# Mutating a minibinder against an HTH arsR-type protein

The target is an HTH arsR-type domain-containing protein from Pseudomonadota.

Target sequence: MDKIASTLFGKTRQAVLAWLMQSPEEKYYVRELARLTGISPGTVKYELDNLAEADLVTRVKDGNRVVYQANTYSPVHEELRSIVSKTSGIPLAIGKVLNRFGKKIERAFIYGSMAKGTNQSRSDVDLLVVGEVPFATLVSSLAPLERAIRREINVRLIARQEFADKLRKRDRFLSGLMKGPLIPVIGEAR

Starting minibinder: MLDFEEAVKPIYRELLARGVSREEAIEILARYIYDDGDISPMDRETAKRLAKQLVRQVRFERRR

This is the structural model for those sequences.
Amino acid sequence: MDKIASTLFGKTRQAVLAWLMQSPEEKYYVRELARLTGISPGTVKYELDNLAEADLVTRVKDGNRVVYQANTYSPVHEELRSIVSKTSGIPLAIGKVLNRFGKKIERAFIYGSMAKGTNQSRSDVDLLVVGEVPFATLVSSLAPLERAIRREINVRLIARQEFADKLRKRDRFLSGLMKGPLIPVIGEAR
Amino acid sequence: MLDFEEAVKPIYRELLARGVSREEAIEILARYIYDDGDISPMDRETAKRLAKQLVRQVRFERRR
């Protein structure tokens, strides 16, 4: 959990804003955002309605359901998106870059201080990637994001079979990493 | 374009075998990456960042 975002917005609001600001053109139902954030639909709806009251989010009826979307016409939209992109939006931004590799990446997750919630504003982002991607291509694809967020993204790459084998053999590093907090980026955390 | 990992990893393995420090190896690899136009056109800071990432990755691979 990012410390800056949790201080400025609170836990639920930062999670909801991360999704909304990552893709301002996307429309969401409450249950969809609840699934994406892992937060109860009631709590998510409360936050969405508060954001809509402030015109940071639009709320529109779609038949019997309500859809929410970032309001790009808000006078502070770009500033809010910038704050979110440098904080609670980092895992989603990494995911957007990694999705370019499609099936070549099976799993990716953040570990270390960011996953533990102990990161400082300039702490590195520790990223483990399980997949079959050339390392230099992966690093080069993430470099623009590193510059934009002003943080280094420290990449560790492991092939799918080797990852499975090392977990089965109880490799000290991977076993310890998998027991601690993780932020999923591609695929499931478990 | 040449496979970056195939071009650069042998150089780092040789530096390790000679006992070159991590910091010195990063500088040597960064210069190699920057000077070799086939890998990718990039500035010196990006080349150094990529060298640092490569060193980290090779050390990770050697941990079994």
């Amino acid at each position: 959990m990012d410390k800056i975002a949790s201080t400025l917005f609170g836990k639920t609001r930062q999670a909801v804003l991360a999704w909304l600001m990552q893709s301002p053109e996307e429309k969401y139902y409450v249950r969809e955002l609840a699934r994406l954030t892992g937060i109860s639909p009631g709590t998510v709806k409360y936050e969405l309605d508060n954001l809509a009251e402030a015109d940071l989010v639009t709320r529109v009826k779609d038949g019997n359901r309500v859809v929410y979307q970032a309001n790009t016409y808000s006078p502070v939209h770009e500033e809010l998106r910038s704050i979110v992109s440098k904080t609670s939006g980092i895992p989603l931004a990494i995911g957007k870059v990694l999705n370019r590799f499609g099936k070549k990446i099976e799993r990716a997750f953040i570990y270390g201080s960011m996953a533990k919630g102990t990161n400082q504003s300039r702490s590195d982002v520790d990223l483990l990637v399980v997949g079959e991607v050339p390392f230099a291509t992966l690093v080069s694809s993430l470099a623009p994001l590193e510059r934009a967020i002003r943080r280094e993204i420290n990449v560790r790459l492991i092939a799918r079979q080797e990852f499975a084998d090392k977990l089965r053999k109880r490799d000290r590093f991977l076993s310890g990493l998998m027991k601690g907090p993780l932020i999923p980026v591609i695929g499931e955390a478990r | 374009m040449l496979d970056f990992e195939e071009a650069v990893k042998p150089i780092y393995r040789e530096l390790l075998a000679r006992g070159v420090s991590r910091e010195e190896a990063i500088e040597i690899l960064a210069r190699y990456i920057y000077d070799d136009g086939d890998i990718s056109p990039m500035d010196r800071e990006t080349a150094k960042r990529l060298a640092k990432q490569l060193v980290r990755q090779v050390r990770f691979e050697r941990r079994r």

Every structure and binding effect described here is computed, not measured.

## L50I/R56Y

With L50I/R56Y, predicted binding suffers. Both changes sit in the binder's helix 3, one moving a branch closer to the backbone and the other trading a positive charge for an aromatic ring. Neither design docks convincingly, so contacts cannot explain the loss. The start remains the baseline.

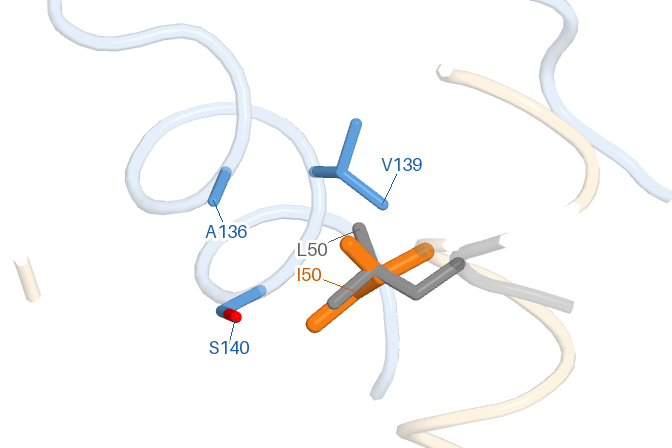
L50I near target A136, V139 and S140, with the old side chain gray, the new one orange and target residues blue. Each close-up shows one of several predicted models, with close polar atoms joined by dashes; some don't hold up in repeat predictions, and the text doesn't count them.

## R49V/L54W

The R49V/L54W mutant is predicted to bind about as well as the baseline. Helix 3 loses a charge and gains a bulky ring, but still has no reliable position on the target. Neither change is kept.

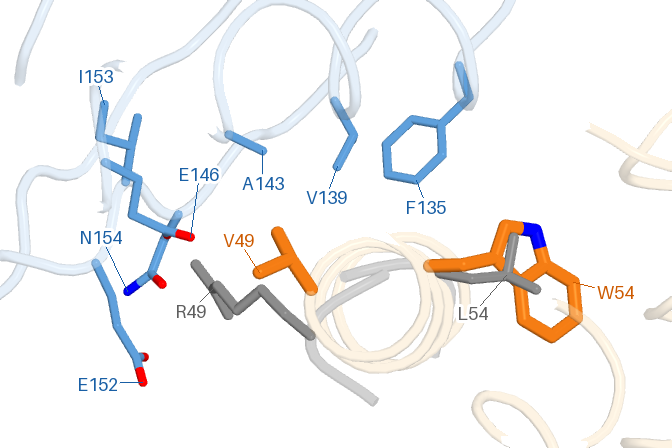
R49V and L54W, with target residues including F135, V139, E146 and E152.

## F4A/R64W

Compared with the baseline, F4A/R64W is predicted to roughly preserve affinity. Removing a ring from helix 1 and adding one at the binder's tail leaves the docking just as uncertain, and the baseline stands.

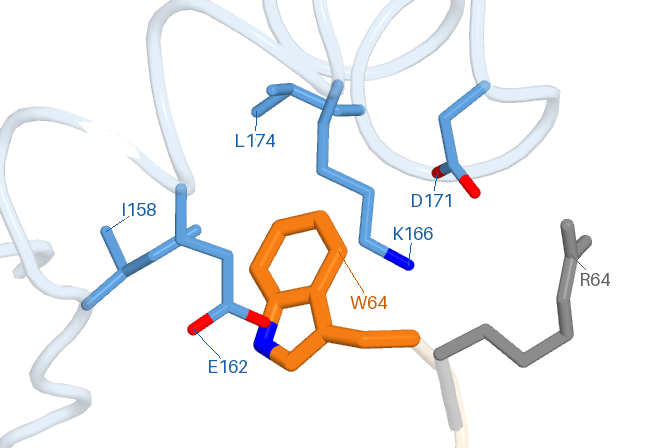
R64W with target I158, E162, K166, D171 and L174.

## E5D/L54F

The binder is changed by E5D/L54F, and a large gain in predicted binding follows. A defined interface now emerges, with F54 in helix 3 resting against target F135 and A136. D5, a shorter acid in helix 1, makes no stable contact.

The flat phenyl ring plausibly suits this hydrophobic patch, though the two changes are not tested apart. Aromatic character may not be enough, since tryptophan here, alongside R49V, brought no gain. This mutant becomes the baseline.

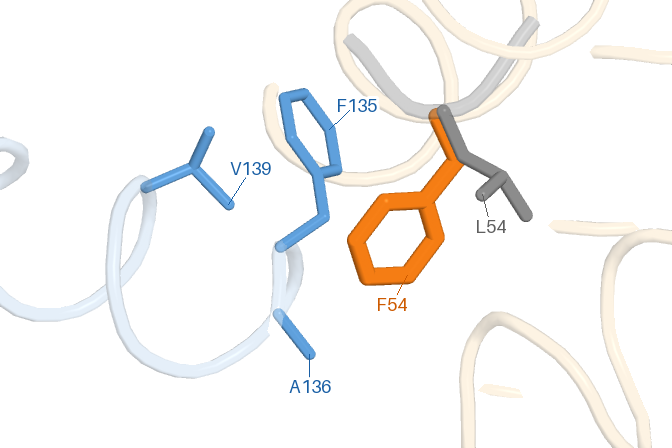
L54F with target F135, A136 and V139.

## F4I/Q53V

For F4I/Q53V, modelled binding suffers badly. In the baseline, binder F4 leans on target F135, while binder Q53 lies against target F135 and V139 and hydrogen-bonds to the backbone of I153 and V155. The mutant has no dependable placement. Both replacements are beta-branched and may fit their helices poorly, but either could be responsible.

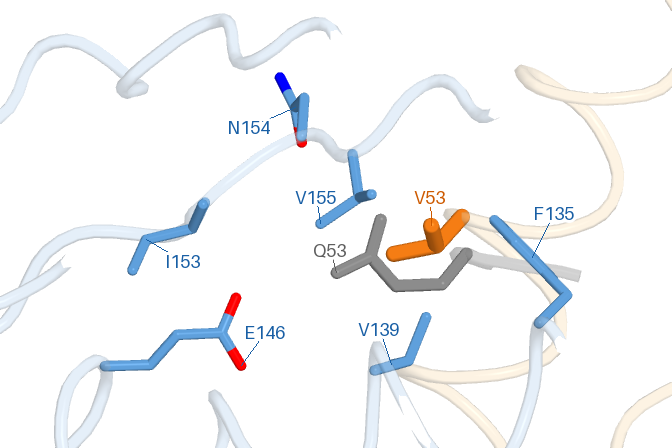
Q53V with target residues including F135, V139, I153 and V155.

## L2E/L50G

The L2E/L50G mutant is a far weaker predicted binder than the baseline. Binder L2, in the opening loop, only grazes target A136, and L50 in helix 3 just brushes target V139 and S140. Such light contacts hardly explain why the docking becomes uncertain. Glycine may destabilize the helix, or the leucines may support the binder's own fold.

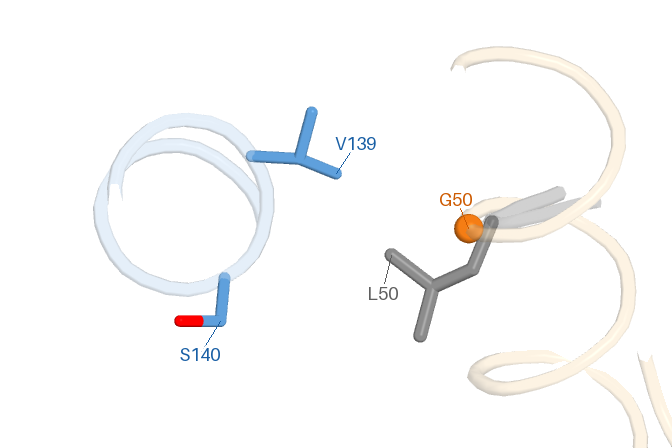
L50G with target V139 and S140.

## Q57W/R64Q

Relative to the baseline, Q57W/R64Q is predicted to reduce affinity sharply. Binder Q57, in helix 3, nestles against target F135 and L157 and hydrogen-bonds to the L157 backbone. Binder R64 merely skims target E162, K166 and D171. No clear binding mode survives, perhaps because tryptophan cannot reproduce the bond made by glutamine's slim amide.

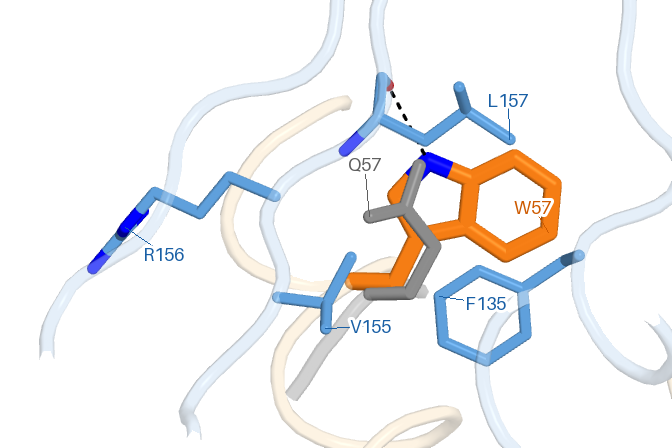
Q57W with target F135, V155, R156 and L157.

## Q57W/F60I

Changing the binder by Q57W/F60I severely impairs computed binding. Besides losing the same glutamine, helix 3 gives up the F60 ring that lies against target R156 and F173. An aromatic face suits both arginine and phenylalanine, and isoleucine offers none. The mutant cannot be placed reliably, and the cost of each change is unknown.

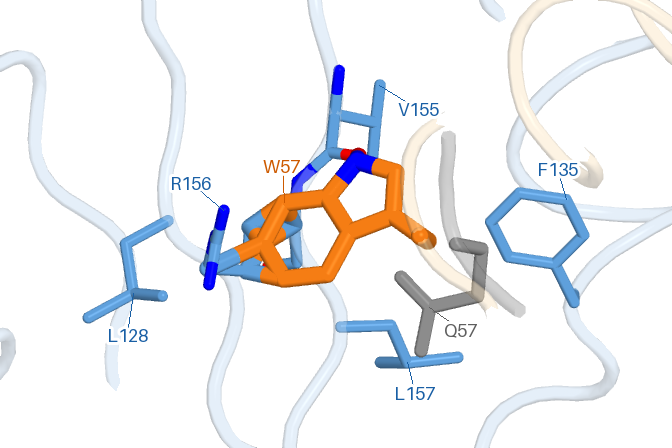
Q57W with target L128, F135, V155, R156 and L157.

## Q53L/F60L

With Q53L/F60L, predicted binding suffers greatly. Binder L53 still meets target F135 and V139 and adds N154, but makes no backbone hydrogen bonds. Binder L60 keeps target R156 and loses F173.

The effects spread along helix 3. Binder T46 gains target S140, and binder L50 takes over target F135 and A136 from F54, while binder Q57 stops packing against target L157. This suggests that the helix shifts into a poorer fit.

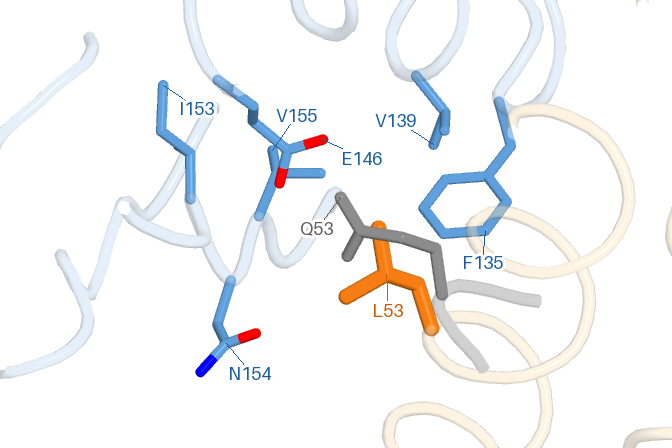
Q53L with target residues including F135, V139 and N154.

## L50Y/Q57E

The L50Y/Q57E mutant is expected to bind far more weakly than the baseline, and its docking is unresolved. Glutamate has nearly glutamine's shape but lacks its hydrogen-bond donor, and would bring a charge up to target F135 and L157. Tyrosine might also crowd target V139 and S140, which leucine only just reaches.

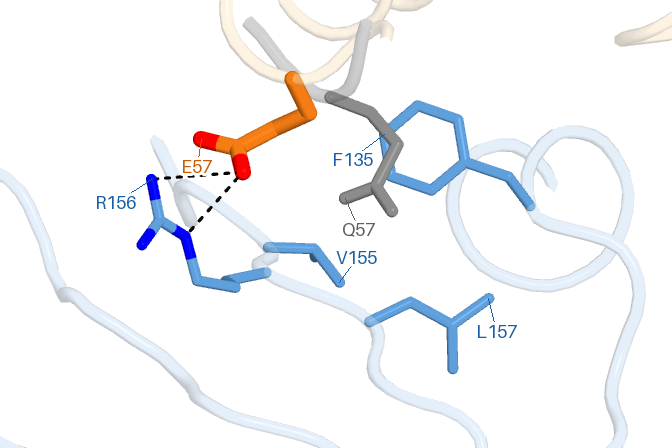
Q57E with target F135, V155, R156 and L157.

## Q57H/F60L

Against the baseline, Q57H/F60L is predicted to cut affinity steeply, leaving no trustworthy complex. Histidine can form hydrogen bonds, but its rigid ring may miss the backbone of target L157. Leucine again removes the aromatic partner of target F173.

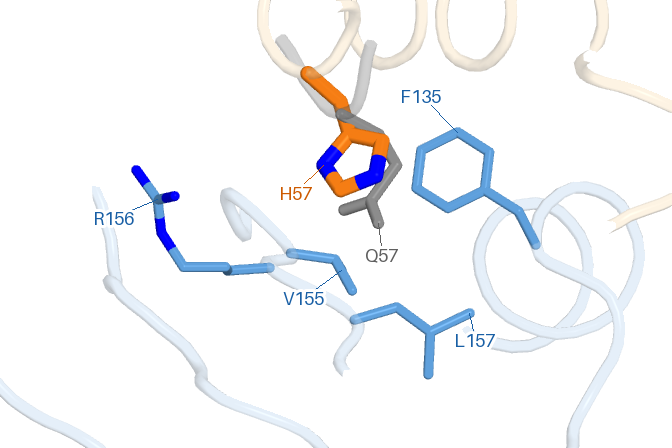
Q57H with target F135, V155, R156 and L157.

## F54M/R56K

The binder takes on F54M/R56K, and a large loss of modelled binding follows. M54 still touches target F135 and A136, though a flexible chain may cover them less well than a ring.

Binder R56 forms a salt bridge with target D126 and rests on N154, despite the like charge of the target's own R56 nearby. Lysine offers only a hydrogen bond to N154. Either change could account for the drop.

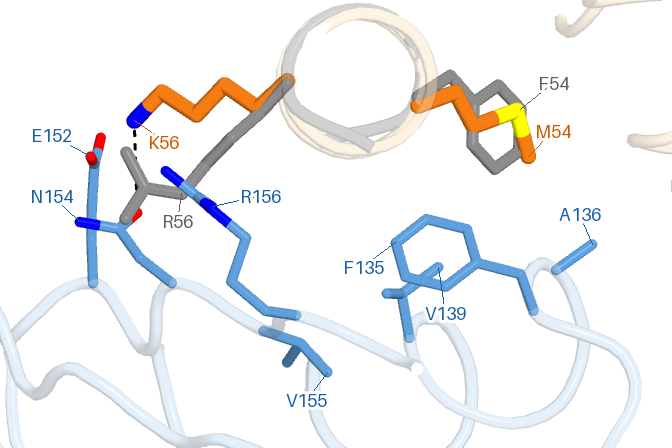
R56K and F54M, with target residues including F135, A136, N154 and R156.

## F4W/F60Y

For F4W/F60Y, computed binding suffers heavily. Both binder positions stay aromatic, yet the mutant finds no convincing fit. The larger tryptophan may sit badly against target F135, or tyrosine's hydroxyl may lack room near target R156 and F173. The baseline is still E5D/L54F.

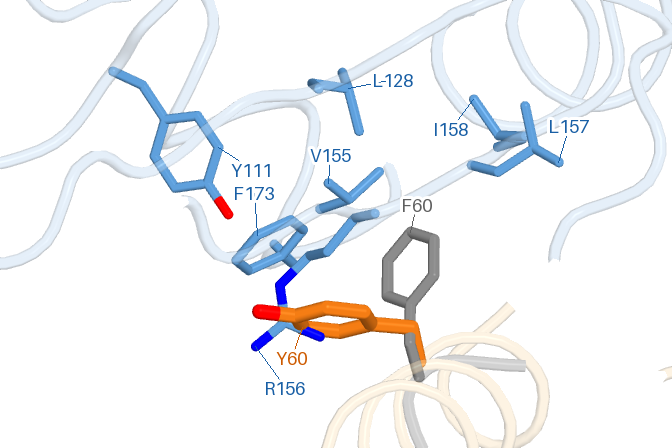
F60Y laid onto the earlier design's pose, with target residues including L128, R156, I158 and F173.

## D3T/P10L

The D3T/P10L mutant is a stronger predicted binder than the baseline. Neither position 3, in the opening loop, nor position 10, in helix 1, holds a steady target contact before or after. However, binder F4 moves from target F135 to A136, and binder D5 now touches F135 and hydrogen-bonds to its backbone.

Replacing proline may regularize helix 1, or threonine may alter how that helix begins. Both changes carry forward.

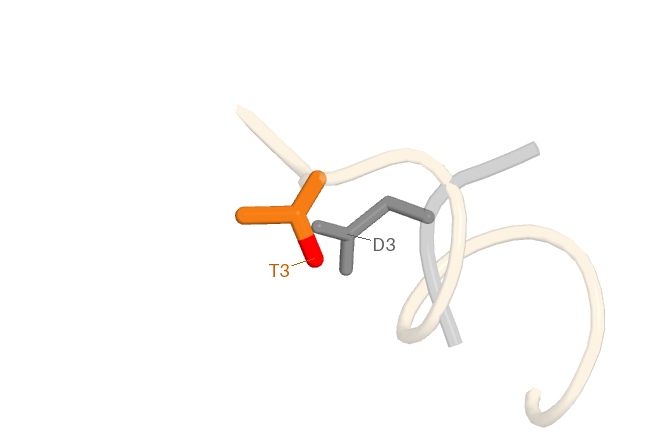
D3T with the old binder laid onto the new pose and no target residue close enough to draw.

## Q53A/R64L

Compared with the new baseline, Q53A/R64L is predicted to enhance affinity. Binder A53 keeps contact with target F135 and V139 while giving up the backbone bonds to I153 and V155, so those bonds are dispensable here. Small and helix-friendly, alanine may fit more easily than valine or leucine.

At the tail, binder R64 has a salt bridge to target E162 and touches K166. Leucine drops the bridge, keeps K166 and reaches the hydrophobic target residues I158 and L174. Either change could drive the gain, and both join the baseline.

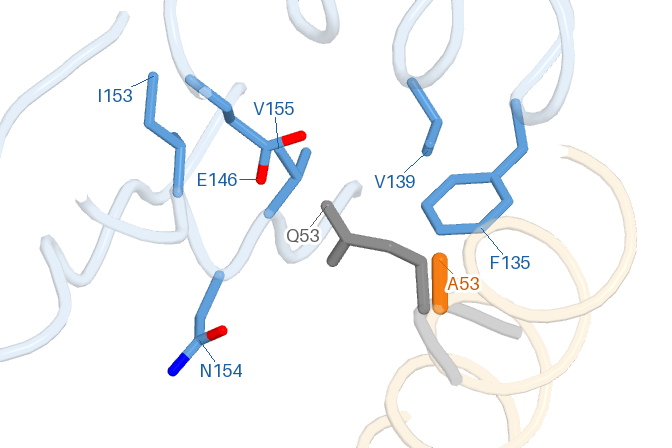
Q53A with target residues including F135, V139, I153 and V155.

## F4E/L50T

Changing the binder by F4E/L50T impairs predicted binding. Binder F4 rests on target A136, whereas glutamate finds no lasting partner. Binder L50 by now lies against target A136 and V139, whereas threonine only grazes V139. Lost hydrophobic coverage is the likely cost, and the mutant is set aside.

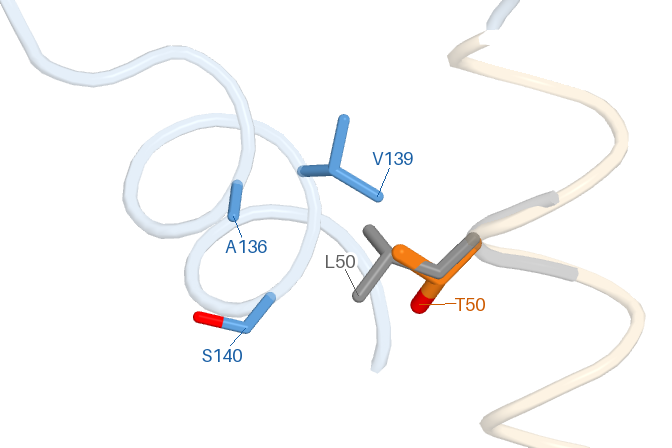
L50T with target A136, V139 and S140.

## The design with D3T/E5D/P10L/Q53A/L54F/R64L

The best design overall carries these six changes. It is predicted to bind far better than the start, through a confidently modelled interface.

Final sequence: MLTFDEAVKLIYRELLARGVSREEAIEILARYIYDDGDISPMDRETAKRLAKAFVRQVRFERRL

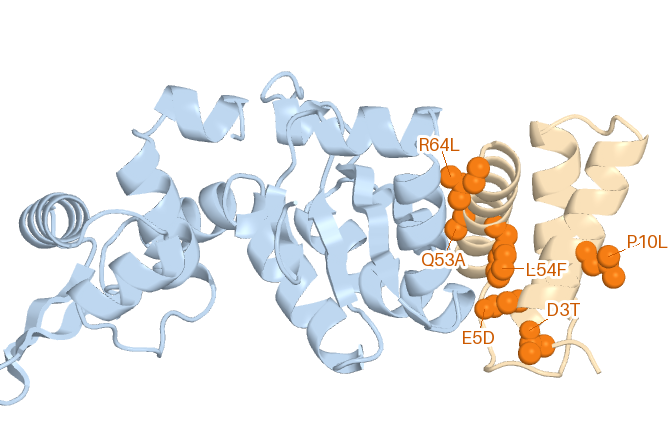
The whole final complex, with the target pale blue, the binder pale orange and side chains that differ from the start as orange spheres.

## What this target wants

The predictions favor hydrophobic cover over target F135, A136 and V139, supplied by phenylalanines at binder positions 4 and 54, leucine at 50 and a small alanine at 53. Further along, binder F60 lays its ring against target L128, R156, I158 and F173, and binder L64 extends the cover to target L174.

Polar side chains complete the modelled fit. Binder Q57 hydrogen-bonds to the backbone of target L157, and binder D5 to that of target F135 and A136. Binder R49 pairs with target E146 and E152, while binder R56 hydrogen-bonds to target N154.

Because changes come in pairs, single-position lessons are inferences. Still, every mutant replacing F54, Q57 or F60 fares far worse. The predictions also lean against glycine or polar residues at 50, charge at 4, valine or leucine at 53, and proline within helix 1.